Mutating an antibody Fv against a CheX-like domain

A helical methionine stood out in the binding site of the target, a chemotaxis phosphatase CheX-like domain-containing protein from Micrococcales. Both chains of the starting antibody Fv leaned on this hydrophobic residue.

Target sequence: MIDTRDTLARSVLPIAQDLFAAMVDGEPGLLEPVDALGAPIPDPVHAWVDIVGPTSWRTLVVTARPTADRIARALLQLDDDETVGLDDVRDALGEVANVVGGNLKGMLDGGSSLTLPVVDTTGPAVARAADHAQALLWRGEPLVISLWTSKDGEQL

Starting Fv: VH: EVKLVESGGGLVQPGGSLRLACATSGFNFDDFNFSWVRQPPGKALEWLGFIRTETRGSTTEYSASVKGRFTISRDNSQSSLYLQMNTLRAEDSATYYCARIKPPYFSPFNYWGQGTLVTVSA VL: DIVMTQSPSSLAVSAGEKVTMNCKSSQSLRPLGSSRQALAWYQQKPGQSPKLLIYWASRRRSGVPDRFTGSGSGTDFALTISSVQAEDLAVYYCKQNLILFTFGGGTKLEIK

Modelled complex:
């Protein structure tokens, strides 16, 4: 039986693909799902948002710092001679988390709000494995989008 | 250095045709979308149309004001953009600019040419 | 069809003054699920081609002085110049990039 949580989990991939096609690449087909990554993501950068409401959700995006730099250059429309700074990475990866989380929020009934994105090298404190994880390759580079949802009475 | 240089402007009679060119240098032409914009003397900028990269089929979009009369094309081998203007009217008199656009949707016009003047007059 | 309306059509200020000019769209310029606004501001000095100042409503292009600030969301946007200088004499255009492209009518800034 498919429920709201299952529907949101299945929406992560098409939301991410539409985002990258529209705002990063300018064409579809450069963000592709894979069953699993062959190795942990090195030098990771983490970006996440929370949906706070009757049911709470966390959307986490993780990729390697060099990959994050390339995403930032594309998403922020930087010129070829501009240097990608840490603030640019925070801005761009935060926007990826914000768009995915915001689209998921739009699928929920009212009464919820979206937190501002947080971007850092440590990631959020989590007590358990993600409820859903979508492994991806963007132009061959690893990227993972993970989703947590609150259980009965549990806080994120 | 990124450069866009328009040419081919001049005086033309109503009902006539004119072909404008936008020669580019300093970047890989194939990687970008392009737009044409015009500005009648003393008036506001008006978007005319835009052309996508070859990987997107070099497809075009036009404003309602010029659709059916103007045609945008690109020649990647010459790194050049073109505007074919047919059935010209007095209200088509303007400075015509080409502009470069990165492929992601919602991208601004980040580099502009200097413009070429078209005057449609008897 | 997205209509872009700029106000005022012109204004005149003394050097050093703060100015704010407005741009209103007929519909929201927020791409679905994004915090970004598909709006750009261009400066056109007399006799010159337009130059990009601000995109995503609030991000200054590299090399643009920080006295230029873009703000707003949804349908209501503003460009603020915190301390006008003589070289800021220009017409300023907003442009939506959400569904193709539409320029506003422009705001002419004059120095008294």

The structures and binding effects described here, however plausible, were all computed rather than measured. Binder residues carry HC (heavy chain) or LC (light chain), while unprefixed residues, such as that methionine, M23, belong to the target. Numbering runs sequentially along each chain, and the starting Fv was the first baseline.

Variant 1. The predicted effect of HC F32Y with HC R56M, judged against the baseline, was an improvement in binding. In CDR-H1, HC Y32 grazed D80, where phenylalanine had made no lasting contact. In CDR-H2, HC M56 rested against E27 as arginine had, so that contact did not require a positive charge. These small differences did not explain the gain or show which mutation supplied it. Both were carried forward into the new baseline.

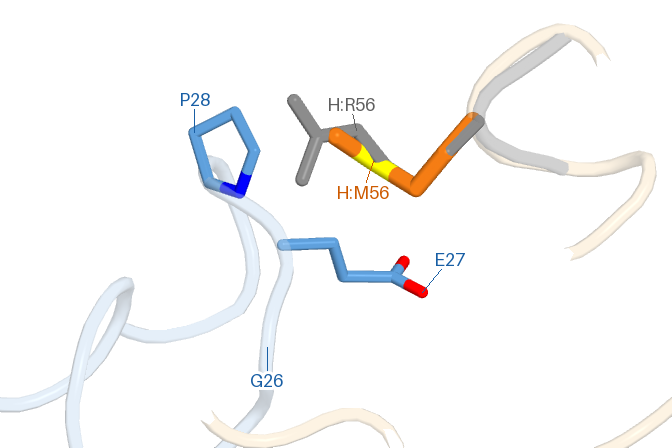
HC R56M beside G26, E27 and P28, with the old side chain gray, the new one orange and target residues blue. Each close-up shows one of several predicted models, with close polar atoms joined by dashes; the text follows the consensus of the predictions, so the two can differ.

Variant 2. The binder with HC N110Q and LC R36Y was predicted to underperform the baseline by a wide margin. HC Q110 hydrogen-bonded to the Q77 backbone, where asparagine had lacked a stable contact. In CDR-L1, LC Y36 kept arginine's packing against L75 and E95 and added L76, but gave up the salt bridge to D91. CDR-H3 gained some packing, while hydrogen bonds from HC Y105 to A22 and from LC S34 to E95 disappeared. The polar losses may together have outweighed the additions, and the pair was dropped.

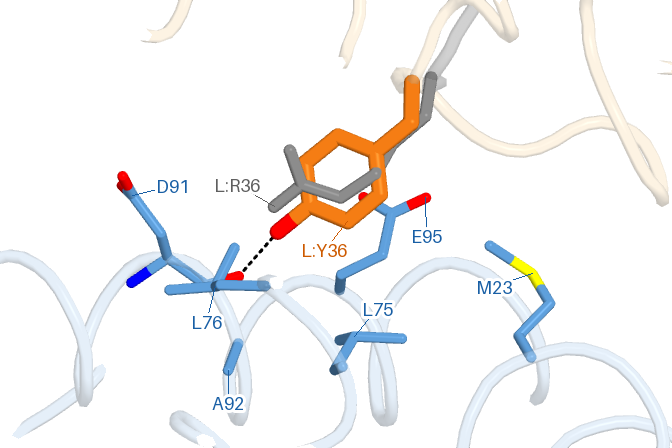
LC R36Y among M23, L75, L76, D91 and E95.

Variant 3. Per the model, binding after HC P104L and HC F106Y moved downward from the baseline. In CDR-H3, HC L104 kept proline's contacts with M23 and V24 and also reached D25 and Q77. However, HC Y106 lost phenylalanine's hold on M23, and HC M56 left E27. Proline restricts the backbone, so replacing it may have loosened the loop and displaced its neighbors. The baseline stood.

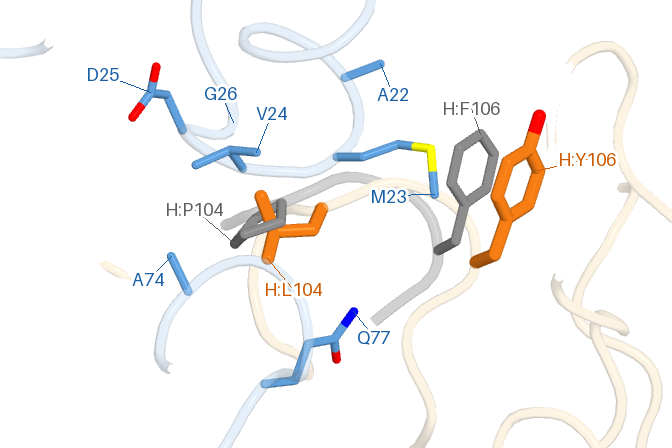
HC P104L and HC F106Y near M23, V24, D25 and Q77.

Variant 4. HC Y32F and HC Y105D were evaluated together for binding, and the computed call was strongly unfavorable. Restoring HC F32 removed the faint touch on D80. HC Y105 had lain against A22 and G26, with a backbone-to-backbone hydrogen bond to A22, whereas aspartate held no stable contact. Despite new packing elsewhere, HC F106 and LC S34 slipped off M23, and LC Y55 lost its bond to L76. A short carboxylate was probably a poor substitute for a ring near acidic D25 and E27.

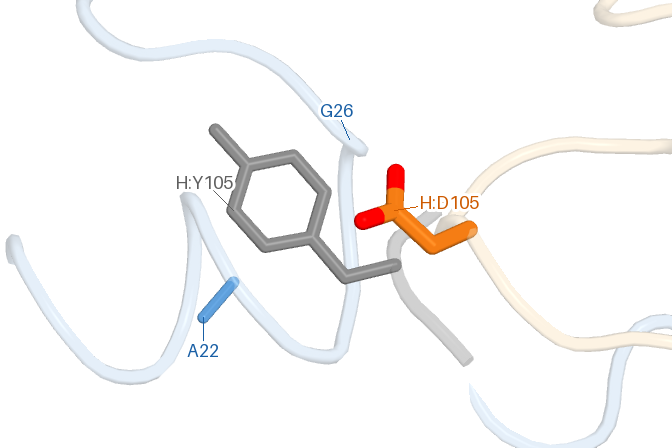
HC Y105D beside A22 and G26.

Variant 5. For HC G57S with HC P104L, the predicted outcome was a large loss of affinity relative to the baseline. Neither glycine nor serine at HC 57 engaged the target. HC L104 again extended proline's contacts to D25 and Q77, and LC W56 gained L76, but HC F106 and LC S34 left M23 and HC M56 left E27. Both leucine variants thus disturbed packing around M23, which cast suspicion on their shared mutation without isolating it.

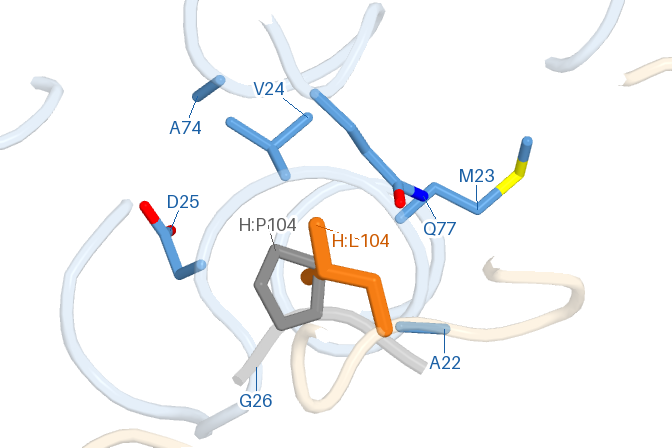
HC P104L with M23, V24, D25 and Q77.

Variant 6. The modelled effect of HC P104G with LC R36F was a reduction in binding against the baseline. HC G104 surrendered M23 and V24 and only brushed G26. LC F36 added M23 and L76 to arginine's packing, but had no polar group to offer D91. Elsewhere, CDR-H3 gained contacts with A21 and A22, HC K102 traded its bond to the L78 backbone for a salt bridge with D79, and LC S34 lost its bond to E95. The new contacts apparently did not repay the losses.

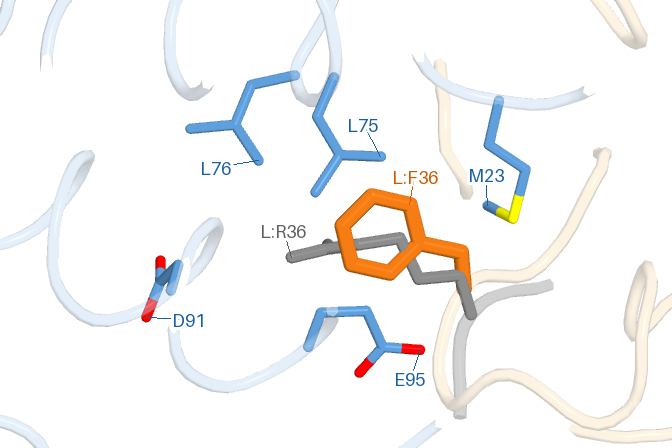
LC R36F among M23, L75, L76, D91 and E95.

Variant 7. The binder with LC R36G and LC S62F was expected to fall far short of the baseline. LC G36 lost the D91 salt bridge and the L75 contact, and scarcely reached E95. In CDR-L2, LC F62 simply sat against E82 as serine had. Removing the side chain at LC 36 was the likelier cause, since it had served both hydrophobic and acidic neighbors.

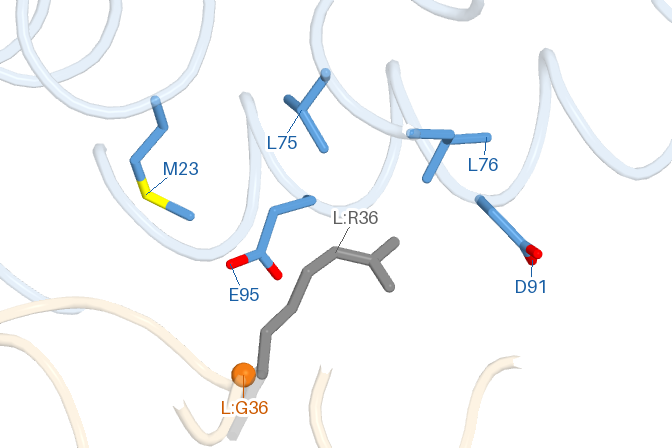
LC R36G near L75, D91 and E95.

Variant 8. In the model, HC Y105H with LC Y55D moved binding sharply downward from the baseline. HC Y105 had engaged A22 and G26, and the framework residue LC Y55 had hydrogen-bonded to the backbone of L76 and Q77. The variant could not be placed reliably on the target, so its contacts were unknown. Histidine offers a smaller ring, and aspartate brings negative charge toward an acidic surface, so either might have contributed.

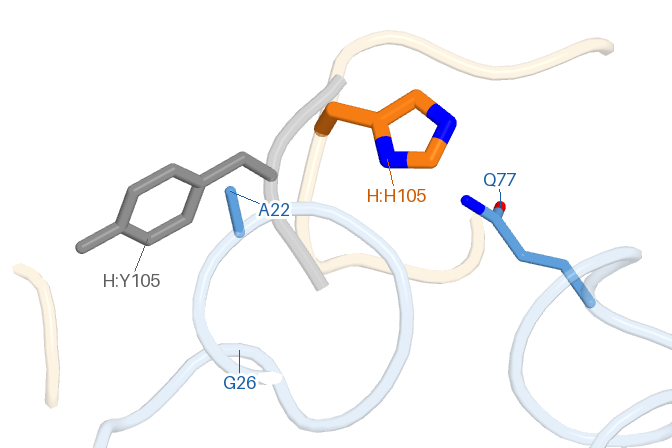
HC Y105H with A22, G26 and Q77.

Variant 9. LC S35D and LC W56Y were assessed for their effect on binding, and the prediction was heavily unfavorable. In the baseline, LC S35 hydrogen-bonded to E95 through both backbone and side chain, while LC W56 lay against M23 and Q77. No trustworthy arrangement emerged for the variant. Repulsion from E95 and the loss of tryptophan's broad face were reasonable explanations, but remained conjecture.

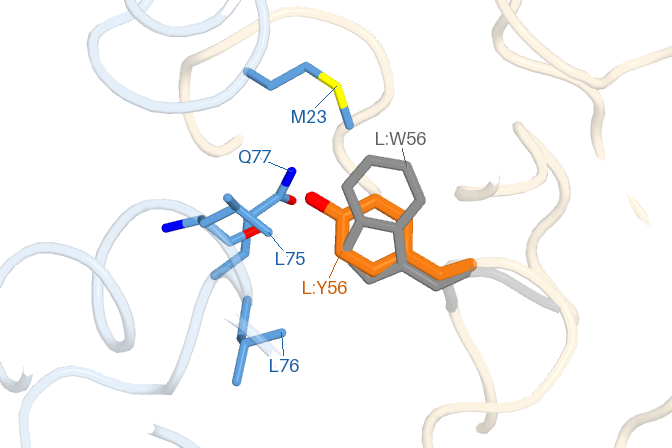
LC W56Y, laid onto the earlier design's pose, near M23, L75, L76 and Q77.

Variant 10. For LC S35D with LC R36K, the prediction was a steep loss of affinity against the baseline. LC D35 retained the backbone hydrogen bond to E95 but lost the one made by serine's hydroxyl. LC K36 preserved the D91 salt bridge and the E95 contact, yet no longer met L75. Both variants carrying LC S35D had now fared badly, consistent with a penalty for putting one carboxylate beside another.

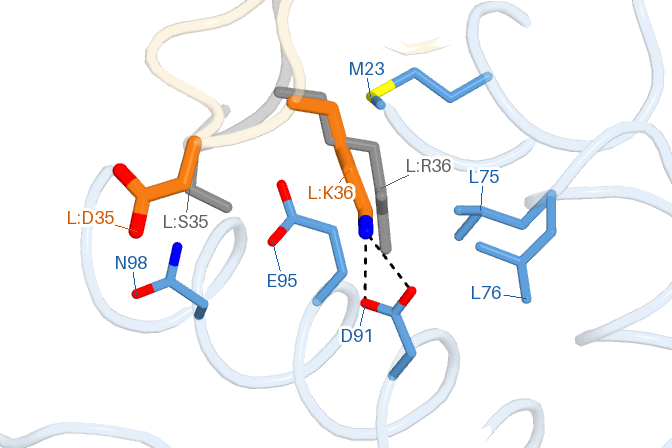
LC R36K and LC S35D beside L75, D91, E95 and N98.

Variant 11. The computed effect of HC Y32R with HC P108N, judged against the baseline, was a large reduction in binding. Glancing contacts became defined ones, as HC R32 formed a salt bridge with D80 and HC N108 hydrogen-bonded to Q77. Meanwhile, HC P104 lost V24, HC Y105 lost its backbone bond to A22, and LC W56 lost M23. New polar bonds must compete with water, and these seemed worth less than the fit around M23.

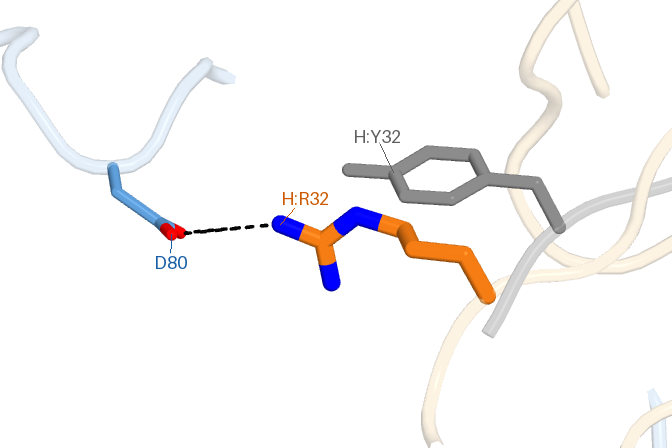
HC Y32R beside D80.

Variant 12. The binder with HC P104E and LC R59N was predicted to trail far behind the baseline. HC P104 had covered M23 and V24, while LC R59 in CDR-L2 had rested on L76 and formed salt bridges with D88 and D91. The variant's placement was too uncertain for contacts to be read. Both mutations shifted the binder's charge in the negative direction, plausibly a poor match for this acidic site.

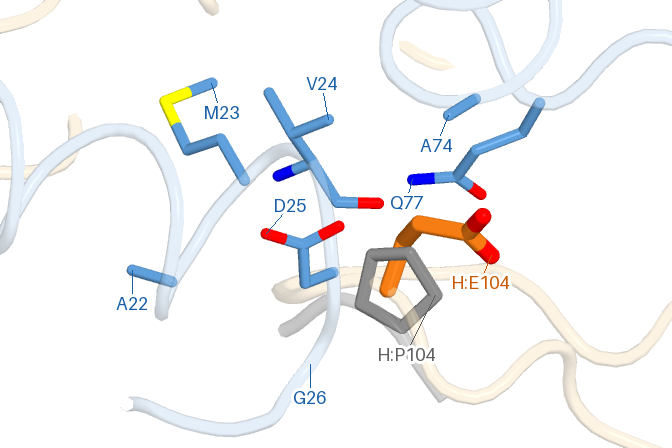
HC P104E, laid onto the earlier design's pose, near M23, V24 and D25.

Variant 13. Per the model, binding after HC P104Q and LC R59W moved below the baseline. HC Q104 kept M23 and V24 and added hydrogen bonds to the backbone of V24 and A74, while HC T55 picked up E27. LC W59 still met L76 but could not pair with D88 or D91. The lost salt bridges, the loss of proline's rigidity, or both may have outweighed the additions.

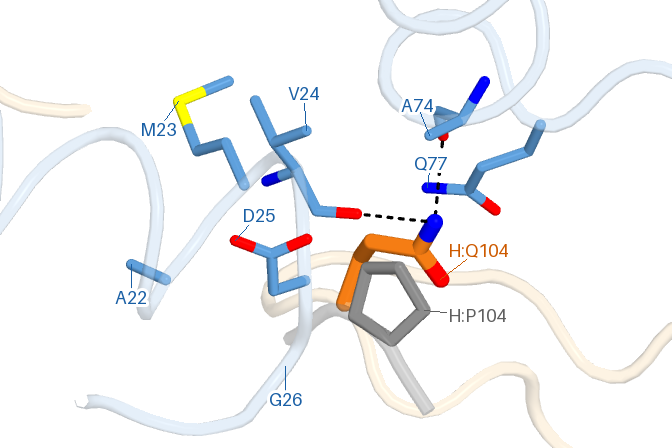
HC P104Q with M23, V24 and A74.

Variant 14. HC F106Y and LC R36Y were evaluated against the baseline, and the predicted call on binding was favorable. HC Y106 stayed on M23 as phenylalanine had. LC Y36 kept L75 and E95, extended its packing to M23, L76 and D91, and replaced the salt bridge with hydrogen bonds to the side chain and backbone of D91. LC S34 lost its bond to E95, but LC P31 gained M23, LC L32 gained L19, and LC W56 bonded to the L75 backbone. Tyrosine appeared to suit this mixed surface when its ring and hydroxyl both found partners. Both mutations were kept.

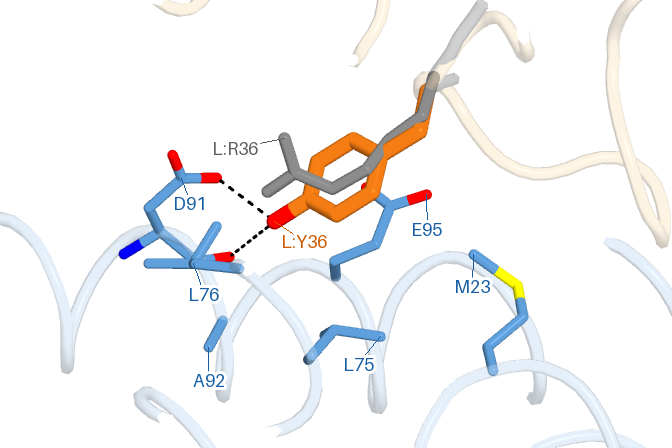
LC R36Y among M23, L75, L76, D91, A92 and E95.

The best design overall was variant 14, which carried HC F32Y, HC R56M, HC F106Y and LC R36Y and was predicted to bind far better than the start. The last two mutations had each appeared in a losing pair, a reminder that a pair's outcome does not settle the value of either member.

Final Fv: VH: EVKLVESGGGLVQPGGSLRLACATSGFNFDDYNFSWVRQPPGKALEWLGFIRTETMGSTTEYSASVKGRFTISRDNSQSSLYLQMNTLRAEDSATYYCARIKPPYYSPFNYWGQGTLVTVSA VL: DIVMTQSPSSLAVSAGEKVTMNCKSSQSLRPLGSSYQALAWYQQKPGQSPKLLIYWASRRRSGVPDRFTGSGSGTDFALTISSVQAEDLAVYYCKQNLILFTFGGGTKLEIK

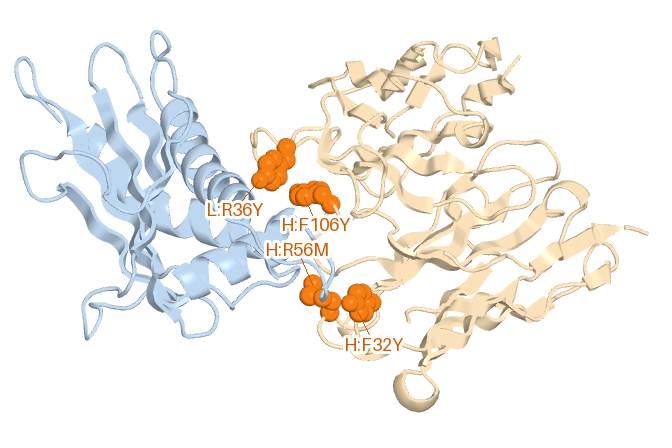
The whole final complex, with the target pale blue, the binder pale orange and side chains that differ from the start as orange spheres.

For this target, the predictions favored surrounding M23 with rings and hydrophobic side chains: HC P104, HC Y106, LC P31, LC L32, LC Y36 and LC W56. They also favored keeping HC Y105 against A22, since the loss of that backbone hydrogen bond always accompanied a large decline. At LC 36, the preferred designs had a side chain that both packed against L75 and bonded to D91.

Around that center, the favored design met E95 with the small hydrogen-bond donor LC S35, D88 and D91 with positively charged LC R59, and D79 with LC R61, while LC Y55, HC S107 and HC K102 hydrogen-bonded along L76 to L78. Because every mutation came paired, the warnings for single positions remained inferences. Within that limit, the predictions argued against introducing acidic residues, replacing HC P104 or LC R59, stripping the side chain from LC 36, and buying new polar contacts at the cost of packing around M23.